Substitutions in a minibinder against a Hymenobacter STAS/SEC14 domain-containing protein

A proline set within a helix marks this site, with two valines beside it and a glutamate one turn along. The target is a STAS/SEC14 domain-containing protein from Hymenobacter, possibly a single domain of it, and the binder is an 80-residue minibinder. Every complex here is a model, and every binding outcome is predicted rather than measured.

Target sequence: MRLLDLYNQDEQLYCSIQLDRANEWIYATWMGYVPTDDAERGAEAYLSSLKHFTCPYLLNDNSRISGPWFDSTTWLEHVWAPVASELGLRYIAHVTPPDMLDTTADVADRRPFGNQFELQIFDDMAAAQEWLHSKQQLIRQAG

Starting binder: SPDESARIRESIEELRKLLAEAEEYDSILAEVLIPVIEKLIAELEAGKDIDERRVDILIDSIGHALEIIASKGGRKKDDQ

This is the structural model for those sequences.
Amino acid sequence: MRLLDLYNQDEQLYCSIQLDRANEWIYATWMGYVPTDDAERGAEAYLSSLKHFTCPYLLNDNSRISGPWFDSTTWLEHVWAPVASELGLRYIAHVTPPDMLDTTADVADRRPFGNQFELQIFDDMAAAQEWLHSKQQLIRQAG
Amino acid sequence: SPDESARIRESIEELRKLLAEAEEYDSILAEVLIPVIEKLIAELEAGKDIDERRVDILIDSIGHALEIIASKGGRKKDDQ
């Protein structure tokens, strides 16, 4: 189910947020060059989606971006992550272009979200989905 | 304890200030913050056993968010 589409100043789609009802996660896709202001608007749109329901799982698909990953760590750590965690986010599977895996892993090691939730970086969509399924299974077994 | 009750009242007072401030802006982030702040106030007023570190982090986070919102402008009009 499509929740929101975001367009940049050139009227190009750069972020799409969907509820994957079959897999029970939010699927955010990003494409093209995404400068900081656009990335923040997309991150805010994700938070707005959580006003309507609780979903602990985010599949964040950056496999089609054509630039650096959003790296405003102050905003992510001090604003976005605590709010997202309070709204119920627990697990992010982040899919990167394959040639950006090492760079993205280095950014993730700086803990741009602090300790608010679990972040795992993938260069393969199927692996990311499998990881989210494993987290869903852990919660069902615990509860 | 009187000291715990005083800290809870201080947190509620701060959250009420942040809520009033969030309501001044026409912003997606402000609209997200309002229900988060309202829920925190309600939990604290109900006397729930709440992690003080979680509340402090959220107060700081909401404050930073509102500073960013204010720096971008977009204050709501008063006529509704």

The binder's helix 3 lies against that proline, target Pro82, while its helix 2 runs from target Glu44 and Lys51 toward Glu86 and Leu87. Each variant is made from the best design so far, called the reference, and compared with it. All substitutions are in the binder.

1. Glu31 to Leu, in helix 2, replaces a residue that forms a salt bridge with target Lys51. With this substitution, predicted binding comes out weaker than for the reference. Leu31 only grazes the lysine, and although binder His64 now packs on target Val79, that probably does not make up for the lost charge pair.

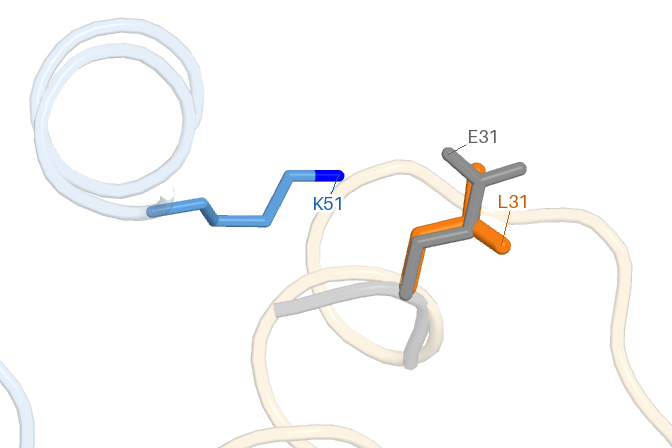
Glu31 to Leu beside target Lys51, with the old side chain gray, the new one orange and target residues blue. Here and below, any dashes link polar atoms that lie close in one sampled model; the discussion ignores those that don't recur across predictions.

2. Ile28 to Tyr in helix 2 comes with Ile68 to Leu in helix 3. Ile28 rests on target Glu44, and Ile68 brushes target Trp75 and Val79. Against the target, this form is predicted to perform worse than the reference. Tyr28 spreads over target Leu6, Arg41, Glu44, Ala45 and Ser48, and Leu68 settles on Trp75. These broader contacts do not explain the decline.

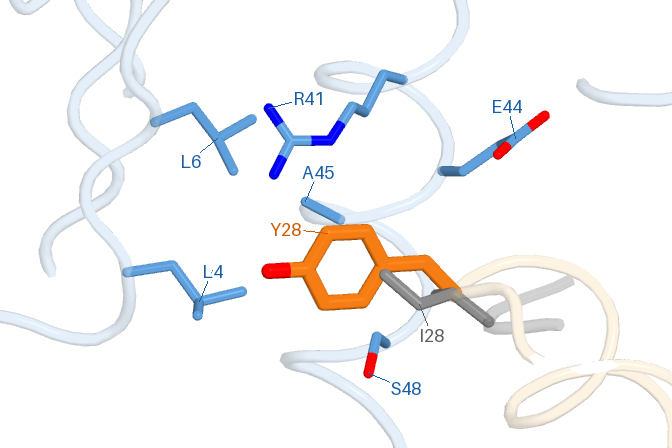
Ile28 to Tyr, with target Leu6, Arg41, Glu44, Ala45 and Ser48.

3. Ile28 to Thr is paired with Arg54 to Asn. Ile28 lies against target Glu44, and Arg54, in helix 3, forms a salt bridge with target Glu86. The modelled interaction between the target and this variant suffers. Thr28 keeps its neighbour, but Asn54 finds no lasting partner, and binder Val32 leaves target Lys51. The missing salt bridge is a plausible cause, though it is not tested alone.

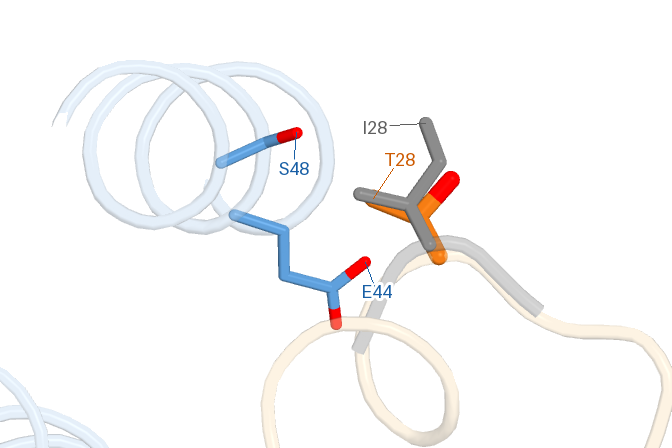
Ile28 to Thr, with target Glu44 and Ser48.

4. Leu40 to Phe in helix 2 accompanies Ser61 to Gly in helix 3. Leu40 just reaches target Glu86, while Ser61 sits on target Pro82 and hydrogen-bonds to the backbone of His78 and Val79. The pair of substitutions: a worse predicted binder. Phe40 packs on target Glu86 and binder Ala65 on Val79, but Gly61 only skims His78 and Val79. Glycine may leave a gap over the proline and loosen the helix, although Phe40 could also contribute.

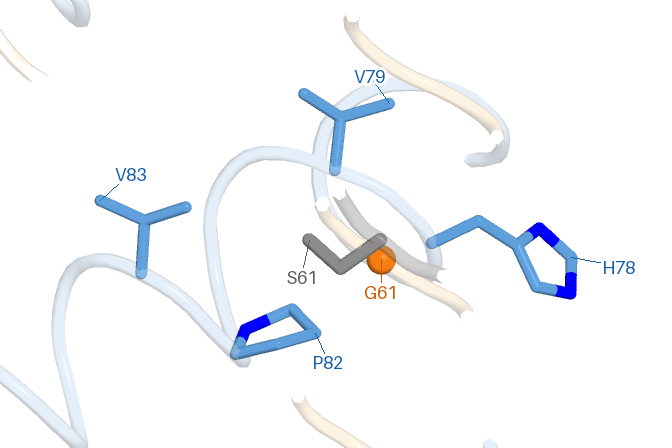
Ser61 to Gly, with target His78, Val79, Pro82 and Val83.

5. Ser61 to Tyr changes only the serine that meets target His78, Val79 and Pro82. With tyrosine here, computed binding comes out far weaker than for the reference. The binder cannot be placed reliably, so new contacts are unknown. A position this close to the target backbone probably has no room for a ring.

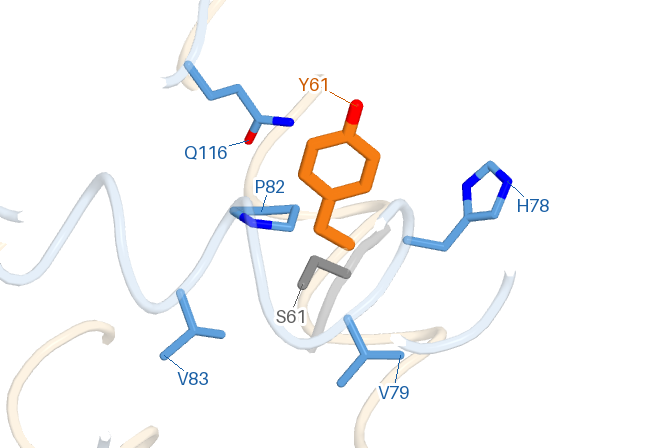
Ser61 to Tyr, with target His78, Val79, Pro82, Val83 and Gln116.

6. Leu29 to Gly in helix 2 joins Leu58 to Asn and Ala65 to Ser in helix 3. On the target, Leu29 contacts Glu44, Leu58 covers Pro82 and Glu86, and Ala65 lightly touches Val79. This form is expected to perform far worse than the reference. No dependable binding arrangement emerges. All three substitutions reduce hydrophobic character, which may undermine the interface or the binder's own fold.

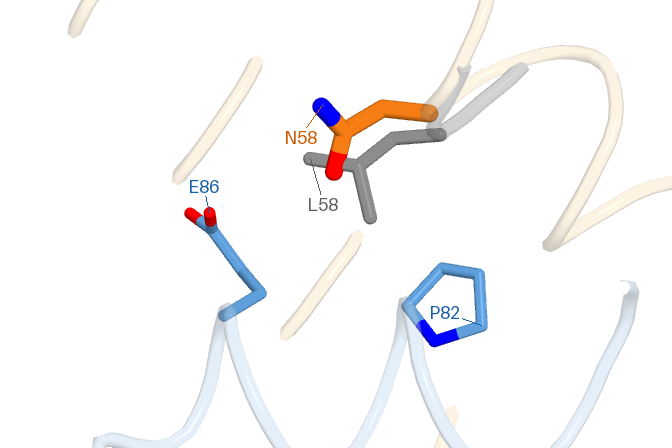
Leu58 to Asn near target Pro82 and Glu86, with the variant laid onto the reference's pose.

7. Leu33 to Asp alters a helix 2 residue in marginal contact with target Val83. The predicted interaction suffers greatly. The model gives no trustworthy placement. Despite its light contact, the leucine may occupy a sheltered spot where a carboxylate would lose its water without gaining a partner.

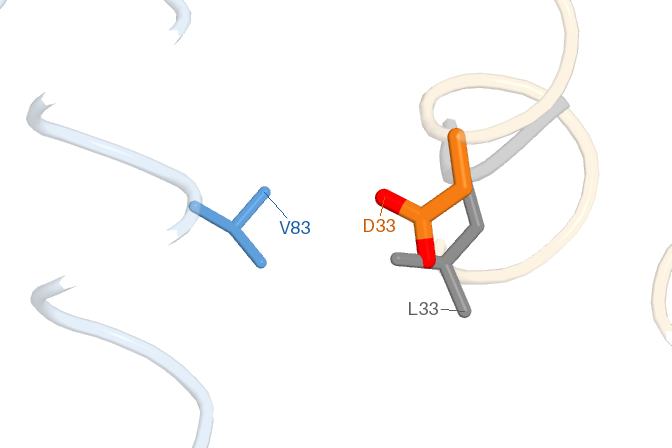
Leu33 to Asp near target Val83, with the variant laid onto the reference's pose.

8. Ser61 to Gln lengthens the side chain that touches target Pro82 and bonds to the backbone of His78 and Val79. Glutamine here: a far worse binder in the prediction. Gln61 still meets the proline but loses the hydrogen bonds, and binder Ile57 and Leu58 come off it. Binder Leu29 and Ile68 now reach target Val79, and binder His64 reaches His78. The extra length seems to unseat helix 3.

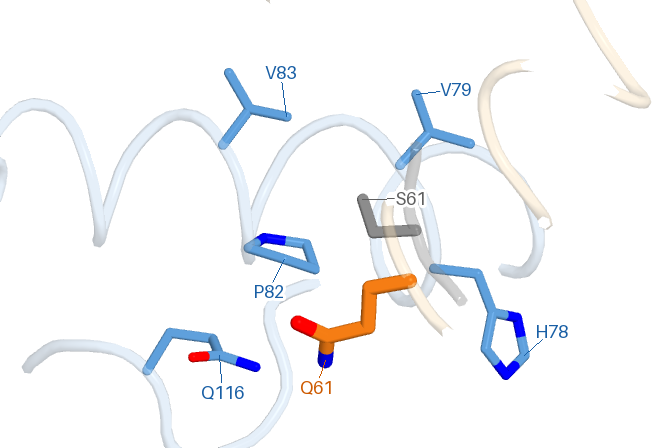
Ser61 to Gln, with target His78, Val79, Pro82, Val83 and Gln116.

9. Lys39 to Arg in helix 2 is combined with Ile57 to Met and Leu58 to Lys in helix 3. Lys39 pairs with target Glu86, Ile57 rests on target Pro82, and Leu58 touches both. With these substitutions, predicted binding comes out far weaker than for the reference. The complex is too uncertain to assign contacts. A charge at the packed position 58 is one suspect among the three changes.

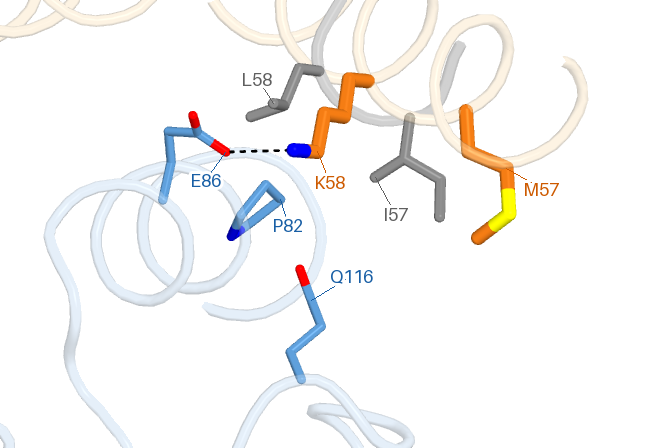
Leu58 to Lys and Ile57 to Met, with target Pro82, Glu86 and Gln116.

10. Gly74 to Leu changes a loop residue that has no persistent target contact. Against the target, the Leu74 form is predicted to perform better than the reference, and it becomes the new reference. The leucine has no persistent contact either, so the interface does not explain the gain.

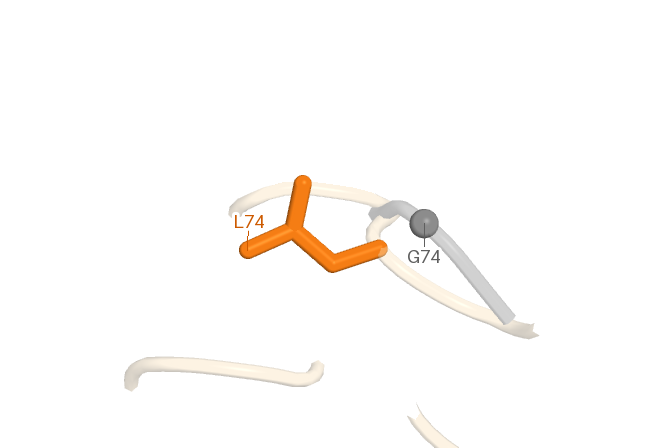
Gly74 to Leu, with no target residue near enough to draw.

11. Glu31 to Asp comes with Ser61 to Ala. In the current reference, Glu31 only grazes target Lys51, and Ser61 lies on target Pro82 while bonding to the His78 backbone. The modelled interaction benefits greatly, and both substitutions are carried forward. Asp31 remains marginal, Ala61 keeps the proline contact, and binder Lys39 regains its salt bridge with target Glu86. Alanine is small, favors helices and has no hydroxyl to bury, which may outweigh the lost hydrogen bond. Its share cannot be separated from that of Asp31.

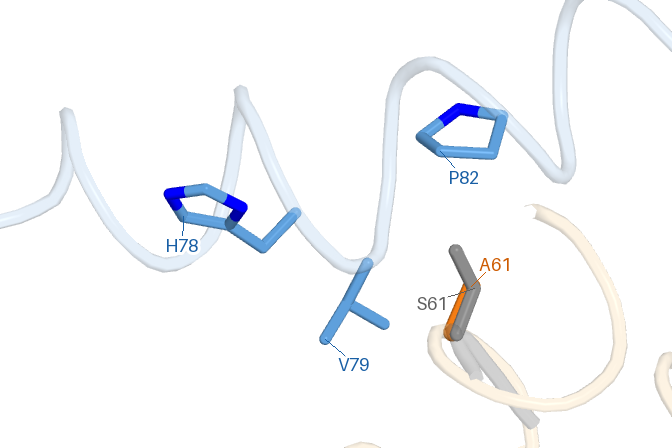
Ser61 to Ala, with target His78, Val79 and Pro82.

12. Val32 to Ala is paired with Leu58 to Met. Val32, in helix 2, nestles among target Leu47, Ser48 and Lys51, and Leu58 covers target Pro82 and Glu86. The two together: a far worse predicted binder. On the target, Ala32 retains only Leu47, while Met58 adds Val83 to the leucine's contacts. Binder Lys39 loses its salt bridge. An underfilled space at position 32 is a likely cost, though methionine may share the blame.

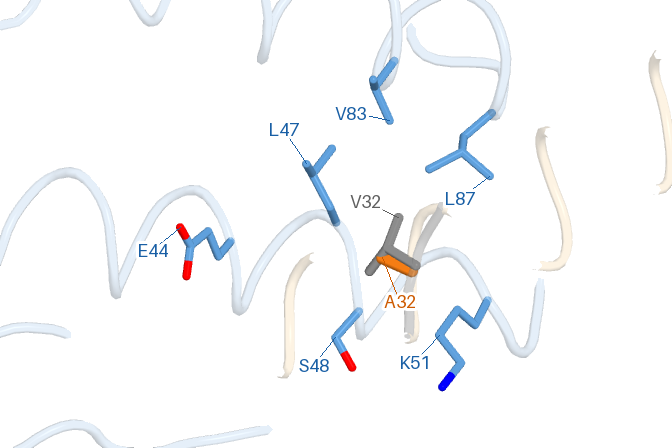
Val32 to Ala, with target Leu47, Ser48, Lys51, Val83 and Leu87.

13. Asp31 to Glu, Val32 to Ala and Lys72 to Thr arrive together. Asp31 brushes target Lys51, Val32 contacts target Leu47, Ser48 and Lys51, and Lys72, in helix 3, forms a salt bridge with target Glu40. With these substitutions, computed binding comes out far weaker than for the reference. The binder shifts, leaving Glu31 without a steady partner and bringing Ala32 onto target Val83, Thr72 onto Arg41, and Ile28 onto Ser48 and Lys51. Binder Val36 and Lys39 lose target Leu87 and Glu86. The valine and the Lys72 charge pair may both help hold the helices in register.

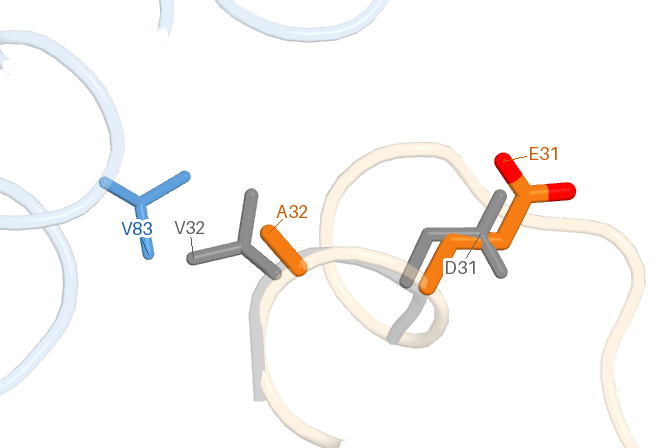
Val32 to Ala and Asp31 to Glu, with target Val83 and the old binder laid onto the new pose.

14. Lys48 to Val in a loop joins Ala65 to Gly and Ile68 to Gln in helix 3. Lys48 has no stable target contact, Ala65 rests on target Val79, and Ile68 skims target Trp75 and Val79. This form is predicted to perform better than the reference and replaces it. Gln68 lies against target Trp75 and hydrogen-bonds to it and to Glu40. Val48 still has no stable contact, and Gly65 barely reaches Val79. Binder Leu33 closes onto target Val83, while Lys39 loses its salt bridge. An amide can both donate and accept hydrogen bonds, which plausibly suits this polar edge, but no variant isolates it.

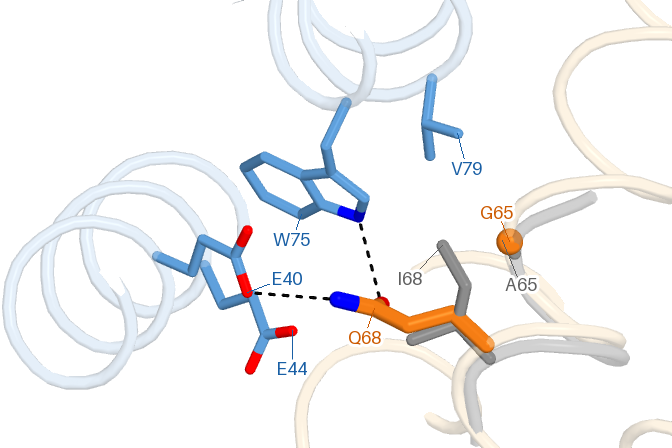
Ile68 to Gln and Ala65 to Gly, with target Glu40, Glu44, Trp75 and Val79.

15. Asp31 to Tyr accompanies Leu58 to His. Asp31 grazes target Lys51, and Leu58 packs on target Pro82 and Glu86. The predicted interaction between the target and this variant suffers badly. Tyr31 stays marginal, while His58 keeps the packing and adds hydrogen bonds to Glu86 and the Pro82 backbone. Binder Val36 and Lys39 also engage Glu86. These gains do not explain the result, though burying a polar ring may cost more than its bonds return.

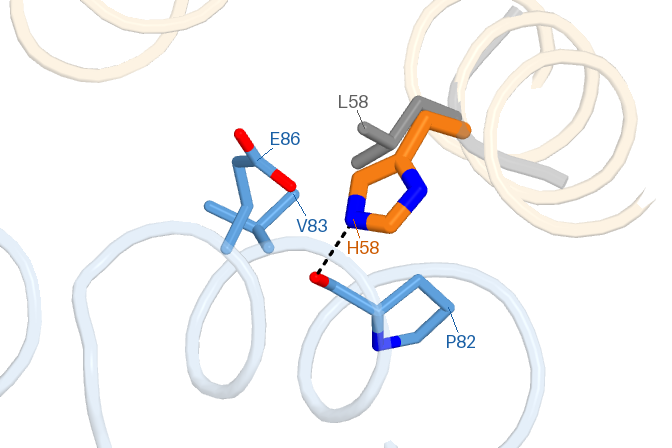
Leu58 to His, with target Pro82, Val83 and Glu86.

16. Lys39 to Arg, Arg54 to Asp and Leu58 to Phe surround target Glu86. Lys39 touches it lightly, Arg54 forms a salt bridge with it, and Leu58 lies on it and on target Pro82. The three together: a far worse binder as computed. Arg39 and Asp54 hold no steady contact, and Phe58 trades Pro82 for target Val83. Reversing a charge near the glutamate and uncovering the proline could both contribute.

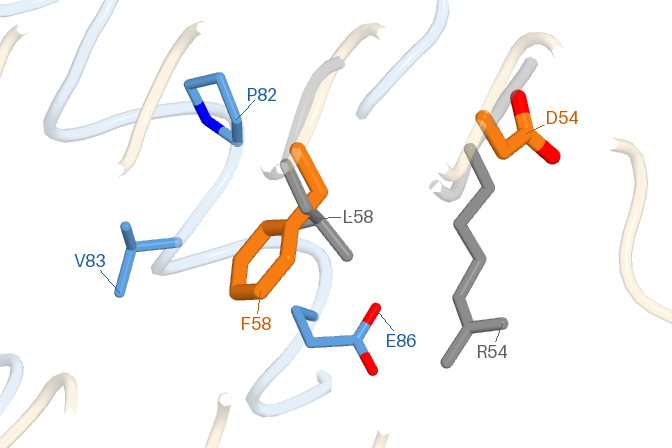
Leu58 to Phe and Arg54 to Asp, with target Pro82, Val83 and Glu86.

17. Leu29 to Gln is paired with Ala61 to Val. Leu29 rests on target Glu44 and Ala61 on target Pro82. With these substitutions, predicted binding comes out far weaker than for the reference. No reliable placement is found. Branched valine may crowd position 61, as tyrosine and glutamine appear to, although a polar residue at 29 may also hurt.

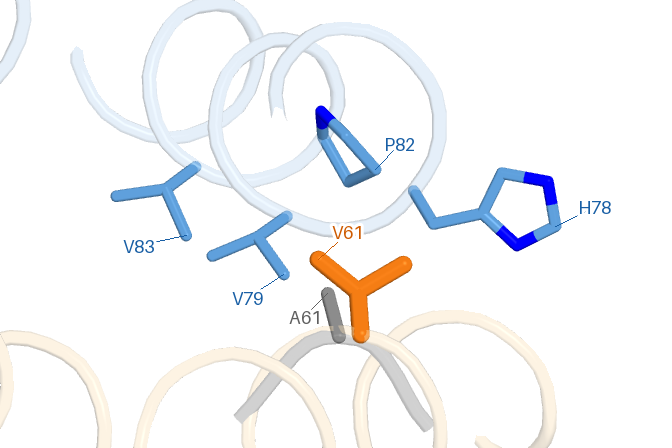
Ala61 to Val near target His78, Val79, Pro82 and Val83, with the variant laid onto the reference's pose.

The best design overall is variant 14, which carries Glu31 to Asp, Lys48 to Val, Ser61 to Ala, Ala65 to Gly, Ile68 to Gln and Gly74 to Leu. It is predicted to bind far better than the starting binder, and its interface is modelled with confidence.

Final binder: SPDESARIRESIEELRKLLAEAEEYDSILADVLIPVIEKLIAELEAGVDIDERRVDILIDAIGHGLEQIASKGLRKKDDQ

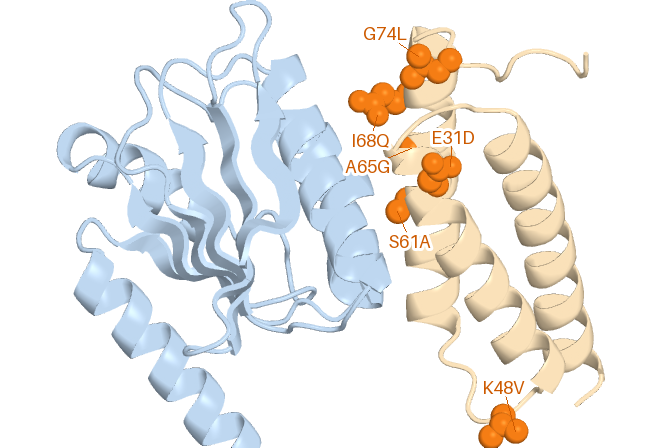
The whole final complex, with the target pale blue, the binder pale orange and side chains that differ from the start as orange spheres.

The predictions favor a helix 3 that fits closely around target Pro82, with a small alanine at binder position 61 and aliphatic Ile57 and Leu58 beside it. On helix 2 they favor moderate hydrophobic side chains: Ile28 and Leu29 against target Glu44, Val32 among target Leu47, Ser48 and Lys51, Leu33 on target Val83, and Val36 on target Leu87. The favored polar contacts lie at the ends, where Arg54 pairs with target Glu86 and Gln68 bonds to target Glu40 and Trp75. The salt bridge from binder Lys39 appears dispensable.

Single substitutions argue against bulk at binder position 61, an acid at 33 and leucine at 31. Combined substitutions suggest, less directly, avoiding glycine at 61, a smaller residue at 32, and replacement of Ile28, Leu29, Arg54 or Leu58. In these predictions, added contacts alone are a poor guide, and side chains that match the space and polarity of their site fare best.